# A nanobody against the helical face of acylphosphatase

A glutamine stands among acidic neighbours on a helix of bacterial acylphosphatase, offering an amide for hydrogen bonding and a short carbon stem for packing. Together with the end of a second helix, this region forms the site for the nanobody (VHH) followed here.

Target sequence: MAADRAATHLILHGRVQGVFYRDWTVETARGLGLTGWVRNLPNGTVEAQLEGDEGAVAQMIEEMRDGPPRASVDRIERRDTEPQGFDSFARR

Starting nanobody sequence: DVQLQESGGGLVQAGGSLRLSCAASGSLSSFFFPGWWRQAPGKEREFVARISRGGSARLADSVKGRFTISIDSAENTLALQMNRLKPEDTAVYYCFASNGKIYWGQGTQVTVSS

A model of the two together, with the target as the first chain:
Amino acid sequence: MAADRAATHLILHGRVQGVFYRDWTVETARGLGLTGWVRNLPNGTVEAQLEGDEGAVAQMIEEMRDGPPRASVDRIERRDTEPQGFDSFARR
Amino acid sequence: DVQLQESGGGLVQAGGSLRLSCAASGSLSSFFFPGWWRQAPGKEREFVARISRGGSARLADSVKGRFTISIDSAENTLALQMNRLKPEDTAVYYCFASNGKIYWGQGTQVTVSS
């Protein structure tokens, strides 16, 4: 297909809470034209759903390995999913 | 509408160098993560390098130490300096950028012969 729509679920491990990771994620995902959401989990991880252009999703994941300046990402769990059709990108 | 146009591709011997350029019709400073991806025949497009709005470069592990990415603000061009080229670097190289919409160049062929 000429343009693929991708959907991916992520769990990010490391120093990812309390470092403005969610706000950074919203800004960056919107800059890449992605929809979905990002949230903190009680176990100290960050969970995200990314939907949009396959290339934009791939680029976002590369950026999330760095995150904002105070973050330290140790590991990203990735699982491709079916698109749910979000129309914005927001914090949860 | 923004246009991205690559140049600098070609045929080079292994161990050689090439410099790719990407000209943008809009200011590169207004984009998120201008950079380069590549696609070899029969393979998925893969990340090569990008530069952040703060000037920080990120390169794929396979090209670290050999490739350098930069922006020339005066000429409004994104450059990829490719040194110590290997046959495995043979691919079509695409310029990438986003301002909430996704822009790709048409690609420039790089061929590295043994």

Structures and outcomes alike are computed, so every statement about binding is a prediction from a modelled interface, not a measurement. Residues are numbered sequentially along each chain, without an antibody numbering scheme.

The glutamine is the target's Gln59, and its helix continues through Glu62, Glu63 and Asp66. The other helix carries Thr28, Gly31 and Leu32. At the start, the binder's Trp37 and Phe96 rest against Gln59, its CDR2 arginines face the acids, and CDR1 and CDR3 meet around the target's Gly31 and Leu32. Each step mutates the current lead and is compared with it.

## CDR1 between the helices

Step 1 makes Phe33Met in the binder's CDR1, which is expected to enhance affinity greatly. The phenylalanine lay against the target's Thr28, Leu32 and Glu63, whereas methionine keeps only Glu63. The binder's neighbouring Phe32 takes up packing on Thr28 and Leu32, while its Phe96 loses contact with that leucine. A slimmer, flexible side chain may let the loop settle more comfortably between the helices. This design becomes the current lead.

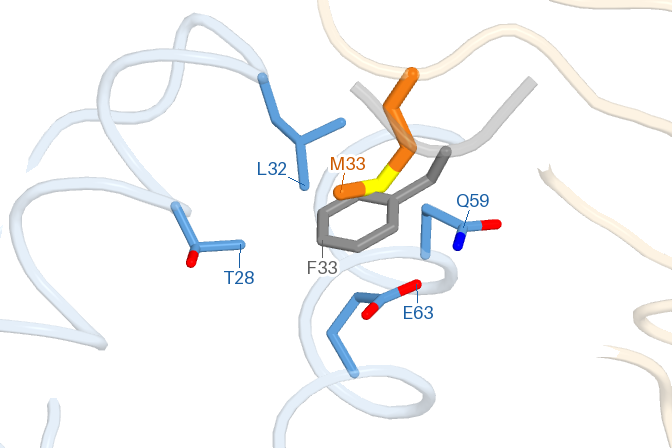
Phe33Met beside target Thr28, Leu32, Gln59 and Glu63, with the old side chain gray, the new one orange and target residues blue. In every panel, a dashed line is a polar contact in that particular model; the text goes by what most predictions agree on, which may be fewer bonds.

## The acidic patch and the surface around Gln59

Step 2 pairs Arg58Thr in CDR2 with Ser98Gln in CDR3, and predicted affinity drops sharply. In the lead, Arg58 forms salt bridges with the target's Glu62 and Asp66 and hydrogen bonds to the Glu62 backbone. Ser98 bonds to the target's Gly31 backbone and touches Leu32. The variant cannot be placed reliably on the target, so lost charge and added bulk both remain possible causes.

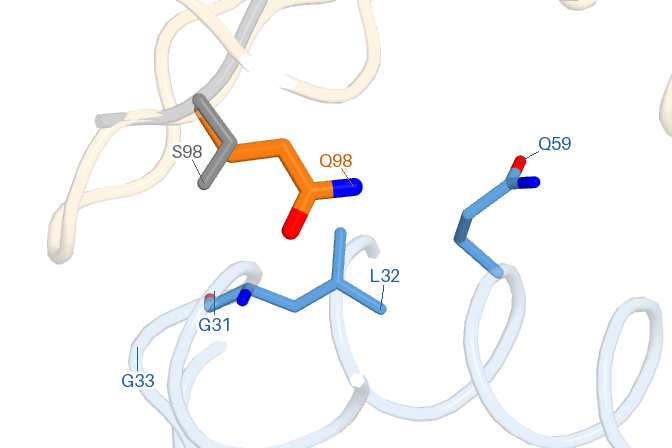
Ser98Gln near target Gly31, Leu32, Gly33 and Gln59, with the variant laid onto the earlier design's pose.

In step 3, Phe32Leu and Phe96Tyr together are expected to reduce affinity greatly. The binder's Phe32 covers the target's Thr28, Gly31 and Leu32, and Phe96 leans on Gln59. Leucine gives up a flat ring and tyrosine adds a polar hydroxyl, but no dependable binding arrangement emerges to show which matters.

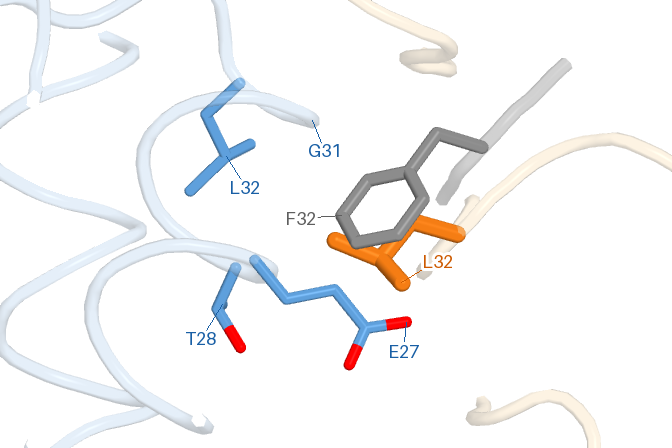
Phe32Leu in the binder, with target Glu27, Thr28, Gly31 and Leu32.

Step 4 tries Phe96Gly alone, with a large predicted loss of affinity. Glycine removes the whole side chain that lay against the target's Gln59, and the model finds no convincing complex. The ring probably supplies useful packing, and it may also support the base of CDR3.

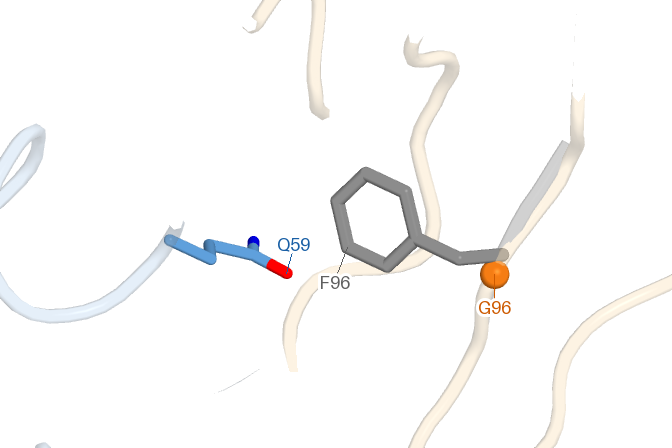
Phe96Gly next to target Gln59.

Arg58Tyr, in step 5, is expected to weaken binding substantially. Tyrosine is large and can donate a hydrogen bond, but it cannot replace the arginine's salt bridges to the target's Glu62 and Asp66. The binder's position becomes uncertain, suggesting that bulk is a poor substitute for positive charge here.

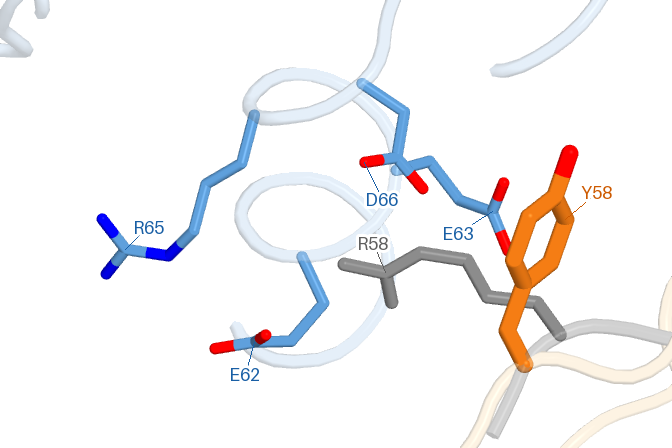
Arg58Tyr facing target Glu62, Glu63, Arg65 and Asp66.

## CDR3 at the helix end

Step 6 combines Ser98Asn and Gly100Glu, and expected affinity falls steeply. Asn98 still touches the target's Leu32 but lacks the serine's hydrogen bond to Gly31. The backbone bond from binder position 100 to Gly31 also disappears, leaving Glu100 just grazing the target's Gly33. Although the binder's Arg58 gains packing on Glu62, CDR3 appears to loosen its hold on the helix end. Either mutation could be responsible.

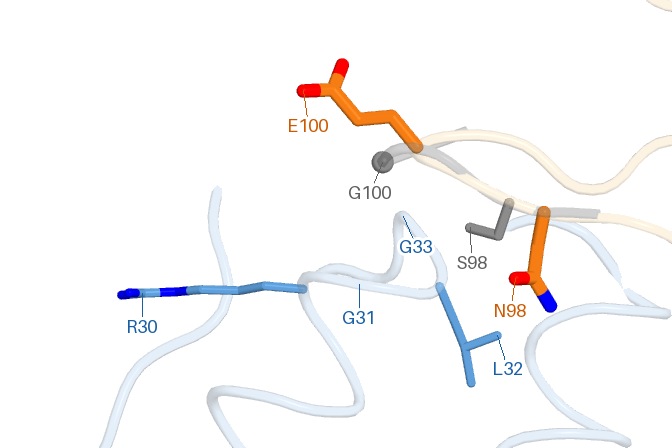
Ser98Asn and Gly100Glu near target Arg30, Gly31, Leu32 and Gly33.

## CDR2 and the acidic helix

For step 7, Arg50His joins Arg58Tyr, and the pair is expected to reduce affinity markedly. The binder's Arg50 forms a salt bridge with the target's Glu63, next to the acids held by Arg58. Histidine is shorter and mostly neutral, so little positive charge now faces this patch, and no reliable pose results. Since Arg58Tyr is damaging alone, the histidine's own effect is unclear.

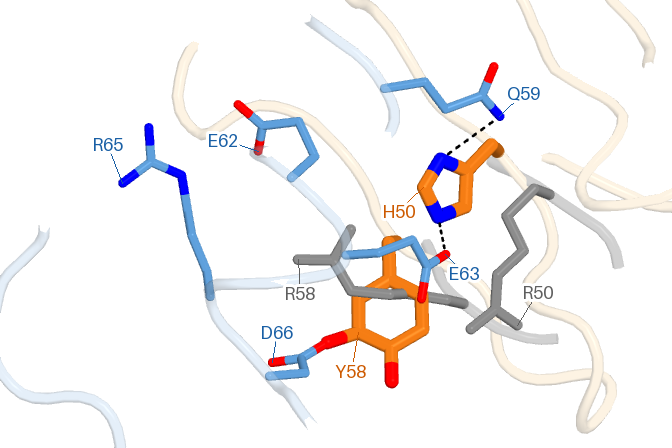
Arg50His and Arg58Tyr opposite target Gln59, Glu62, Glu63, Arg65 and Asp66.

Step 8 puts Arg58Tyr with Phe96His, giving far weaker predicted binding. The charge facing the target's Glu62 and Asp66 is removed, and a smaller, more polar ring replaces the one against Gln59. The modelled complex is too uncertain to show new contacts, and the change at binder position 58 could explain the result by itself.

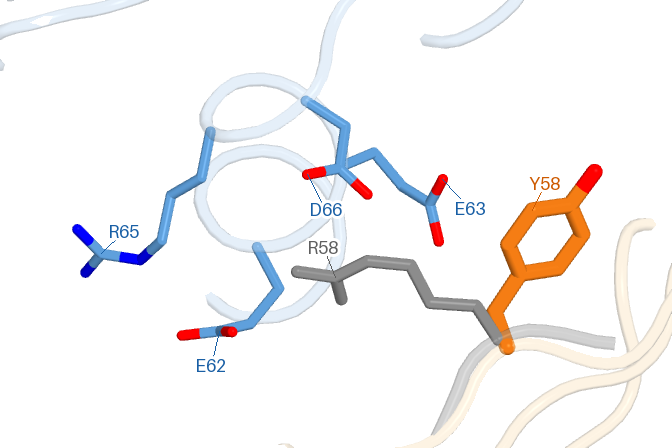
Arg58Tyr near target Glu62, Glu63, Arg65 and Asp66, with the variant superimposed on the earlier design's pose.

On its own in step 9, Arg58Thr is expected to cut affinity severely. Threonine is short and neutral, unable to bridge to the target's Glu62 and Asp66, and the binder finds no well-defined placement. With small and large neutral replacements faring alike, the arginine's charge and reach are the likely requirements. This mutation would also suffice to explain step 2.

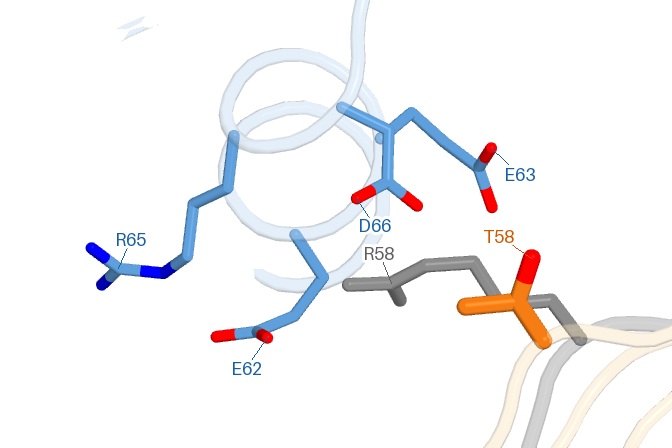
Arg58Thr with target Glu62, Glu63, Arg65 and Asp66.

Step 10 introduces Arg50Tyr and Gly100Ser, for a large expected reduction in affinity. Tyr50 trades the salt bridge for hydrogen bonds to the target's Glu63 and packing on Gln59 and Glu62. Ser100 keeps the backbone bond to Gly31 and adds a bond to the target's Arg30 backbone, while the binder's Met33 gains contact with Gln59 and Leu32.

The framework loses ground, however. Trp37 gives up its hydrogen bond to Gln59 and its packing on Glu62, and Phe47 parts from Gln59. The new contacts apparently fail to repay these losses and the missing charge, though the two mutations cannot be judged separately.

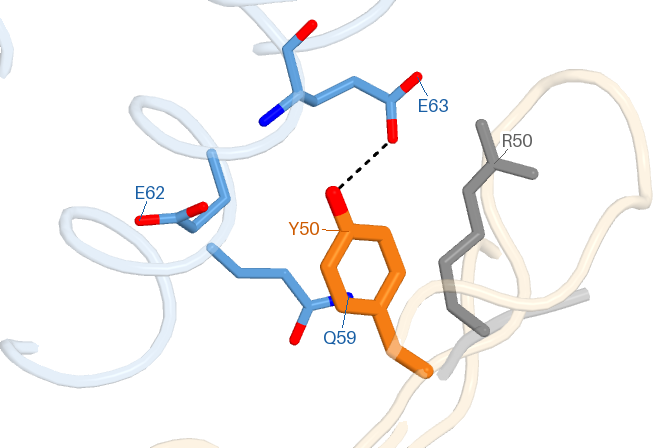
Arg50Tyr against target Gln59, Glu62 and Glu63.

## Backbone and charge contacts on opposite sides

Step 11 makes Gly100Leu, which is expected to leave affinity essentially unchanged. The backbone hydrogen bond to the target's Gly31 survives, and the leucine side chain adds no contact. A main-chain interaction can tolerate a new side chain if the loop keeps its shape, as it seems to here. The current lead retains glycine.

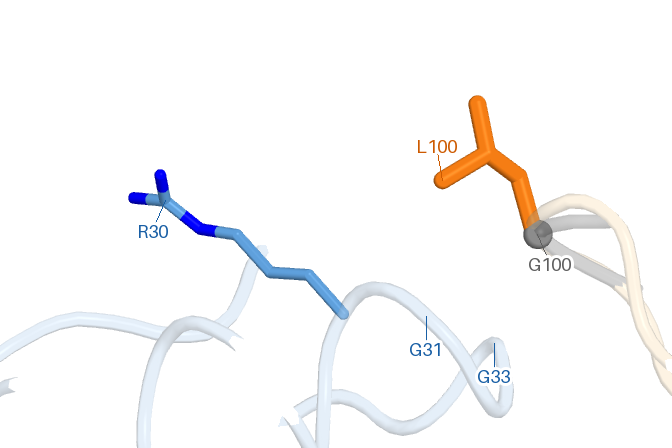
Gly100Leu beside target Arg30, Gly31 and Gly33.

With Arg50His and Arg58Lys in step 12, predicted affinity is much reduced. The arginines had engaged the target's Glu62, Glu63 and Asp66, and their replacements yield no trustworthy pose. Lysine keeps a positive charge but lacks arginine's broad hydrogen-bonding group. That difference may matter, or the histidine may account for the loss.

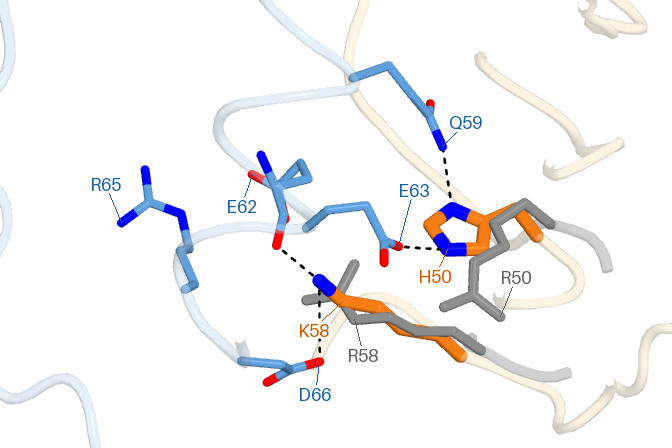
Arg50His and Arg58Lys near target Gln59, Glu62, Glu63, Arg65 and Asp66.

## Where CDR1 and CDR3 meet the target

Step 13 brings together Pro34Val and Ile102Ala, and expected affinity rises substantially. Neither proline nor valine at binder position 34 makes lasting contact with the target. Ile102 touched the target's Asp53 and Ala56, and the smaller alanine keeps only Asp53. Meanwhile the binder's Met33 gains packing on Gln59, and its Phe32 leaves the target's Leu32.

Replacing proline may relax CDR1, and trimming isoleucine may ease crowding, but the contacts do not settle the cause. Both mutations pass into the current lead.

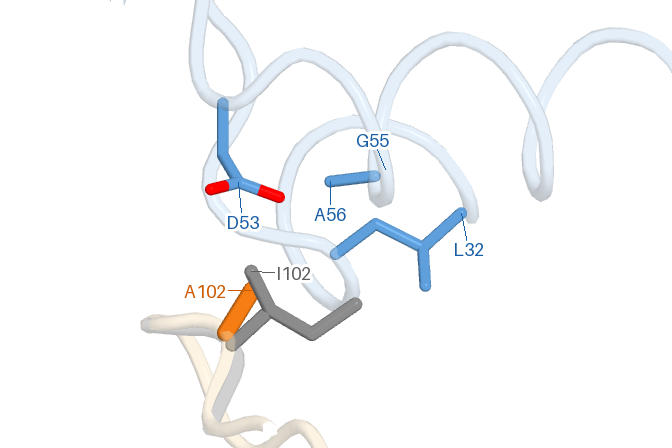
Ile102Ala near target Leu32, Asp53, Gly55 and Ala56.

In step 14, Met33His with Gly100Leu is expected to lower affinity greatly. His33 touches the target's Leu32 and Glu63 but loses the methionine's packing on Gln59. Leu100 now lacks the backbone bond to Gly31 and only brushes the target's Arg30 and Gly33, while the binder's Asn99 forms a backbone bond with Gly33. CDR3 seems to have shifted. The leucine's earlier neutrality casts suspicion on histidine, although that test used a different lead.

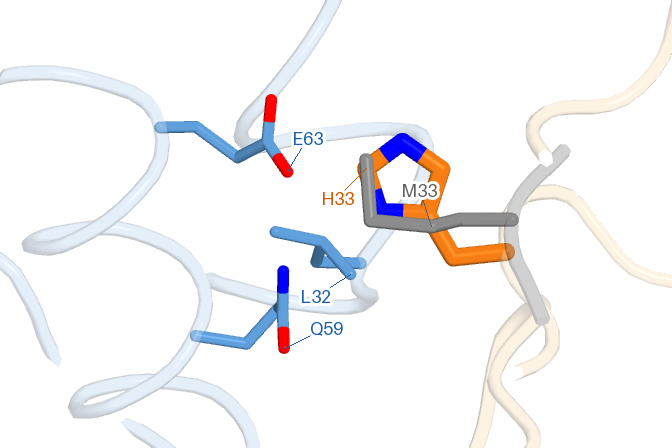
Met33His among target Leu32, Gln59 and Glu63.

Step 15 applies Phe96Asp and Lys101Arg, and the predicted loss of affinity is large. Asp96 no longer reaches the target's Gln59, and Arg101 loses the lysine's faint contact with Gly31 and Gly33. The binder's Ser98 lets go of Gly31 and Leu32, and its Trp104 loses a hydrogen bond to Asp53, although Arg50 gains packing on Glu63. Swapping a ring for a negative charge near an acidic surface is the likelier cause, consistent with step 4 but not isolated here.

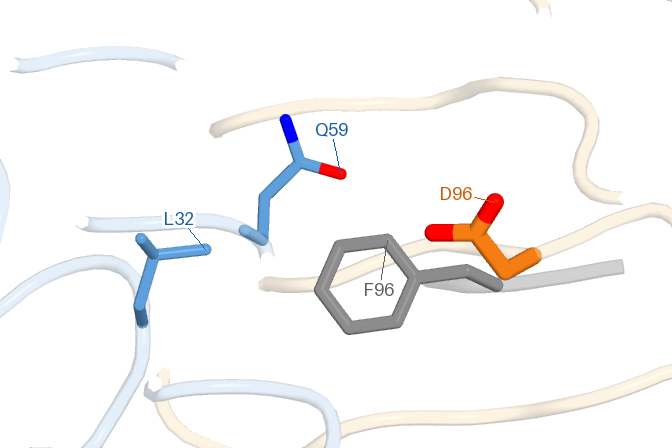
Phe96Asp near target Leu32 and Gln59.

Ala57Ile and Ser98Ala, in step 16, are expected to enhance affinity. Binder position 57 makes no sustained target contact before or after, so any effect there is probably indirect. Ala98 still rests on the target's Leu32 but gives up the serine's hydrogen bond to Gly31. That bond appears dispensable in this combination, and a small nonpolar group may suit the leucine, though neither mutation can take sole credit. Both are kept.

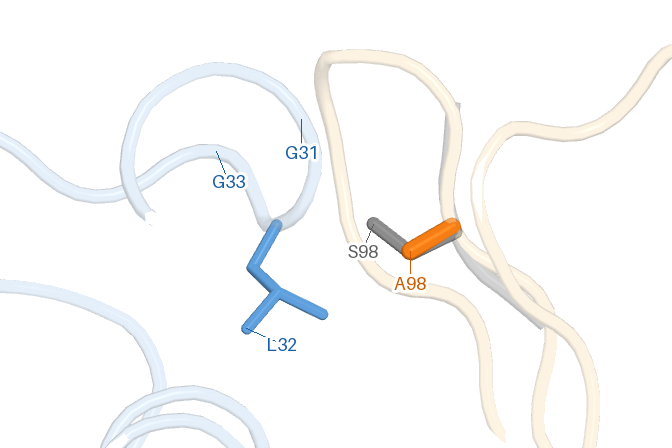
Ser98Ala beside target Gly31, Leu32 and Gly33.

## The complete interface

The design from step 16 is the best overall, carrying Phe33Met, Pro34Val, Ala57Ile, Ser98Ala and Ile102Ala. Its interface is modelled with confidence, and its predicted affinity is far above that of the starting nanobody.

Final nanobody sequence: DVQLQESGGGLVQAGGSLRLSCAASGSLSSFFMVGWWRQAPGKEREFVARISRGGSIRLADSVKGRFTISIDSAENTLALQMNRLKPEDTAVYYCFAANGKAYWGQGTQVTVSS

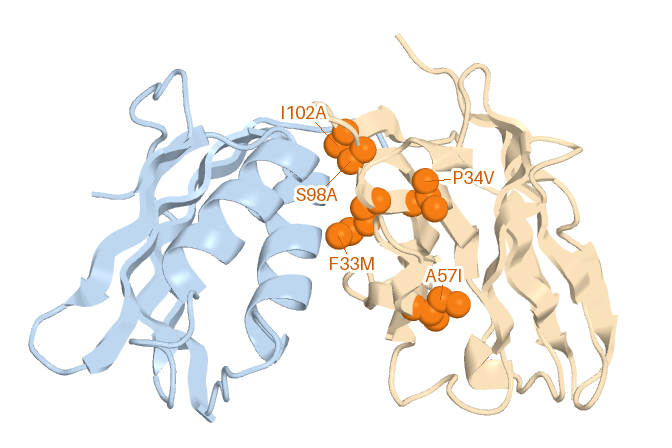
The whole final complex, with the target pale blue, the binder pale orange and side chains that differ from the start as orange spheres.

## What this target wants from a binder

The predictions favor positive charge facing the acidic helix. Binder Arg58, against the target's Glu62 and Asp66, has the strongest support. Arg50 pairs with Glu63 and seems worth keeping, although it is never mutated alone.

Around the target's Gln59, they favor aromatic and flexible nonpolar packing from Phe96 and Met33. The framework's Trp37 and Phe47 complete that surface, while Arg45 pairs with the target's Glu54 and Trp104 bonds to Asp53. These framework residues remain untested.

At the other helix, the favored design lays Phe32 over the target's Thr28 and Gly31, sets a small Ala98 against Leu32, and holds Gly31 through the backbone of Gly100. It also carries Ala102, Val34 and Ile57, each supported only as part of a pair.

The predictions argue against neutral replacements for Arg58, removal of the ring at position 96, and combinations that pull CDR3 off the target's Gly31 or disturb the packing around Gln59. Extra contacts alone are a poor guide, since every improvement here gives up some contact that the preceding lead had.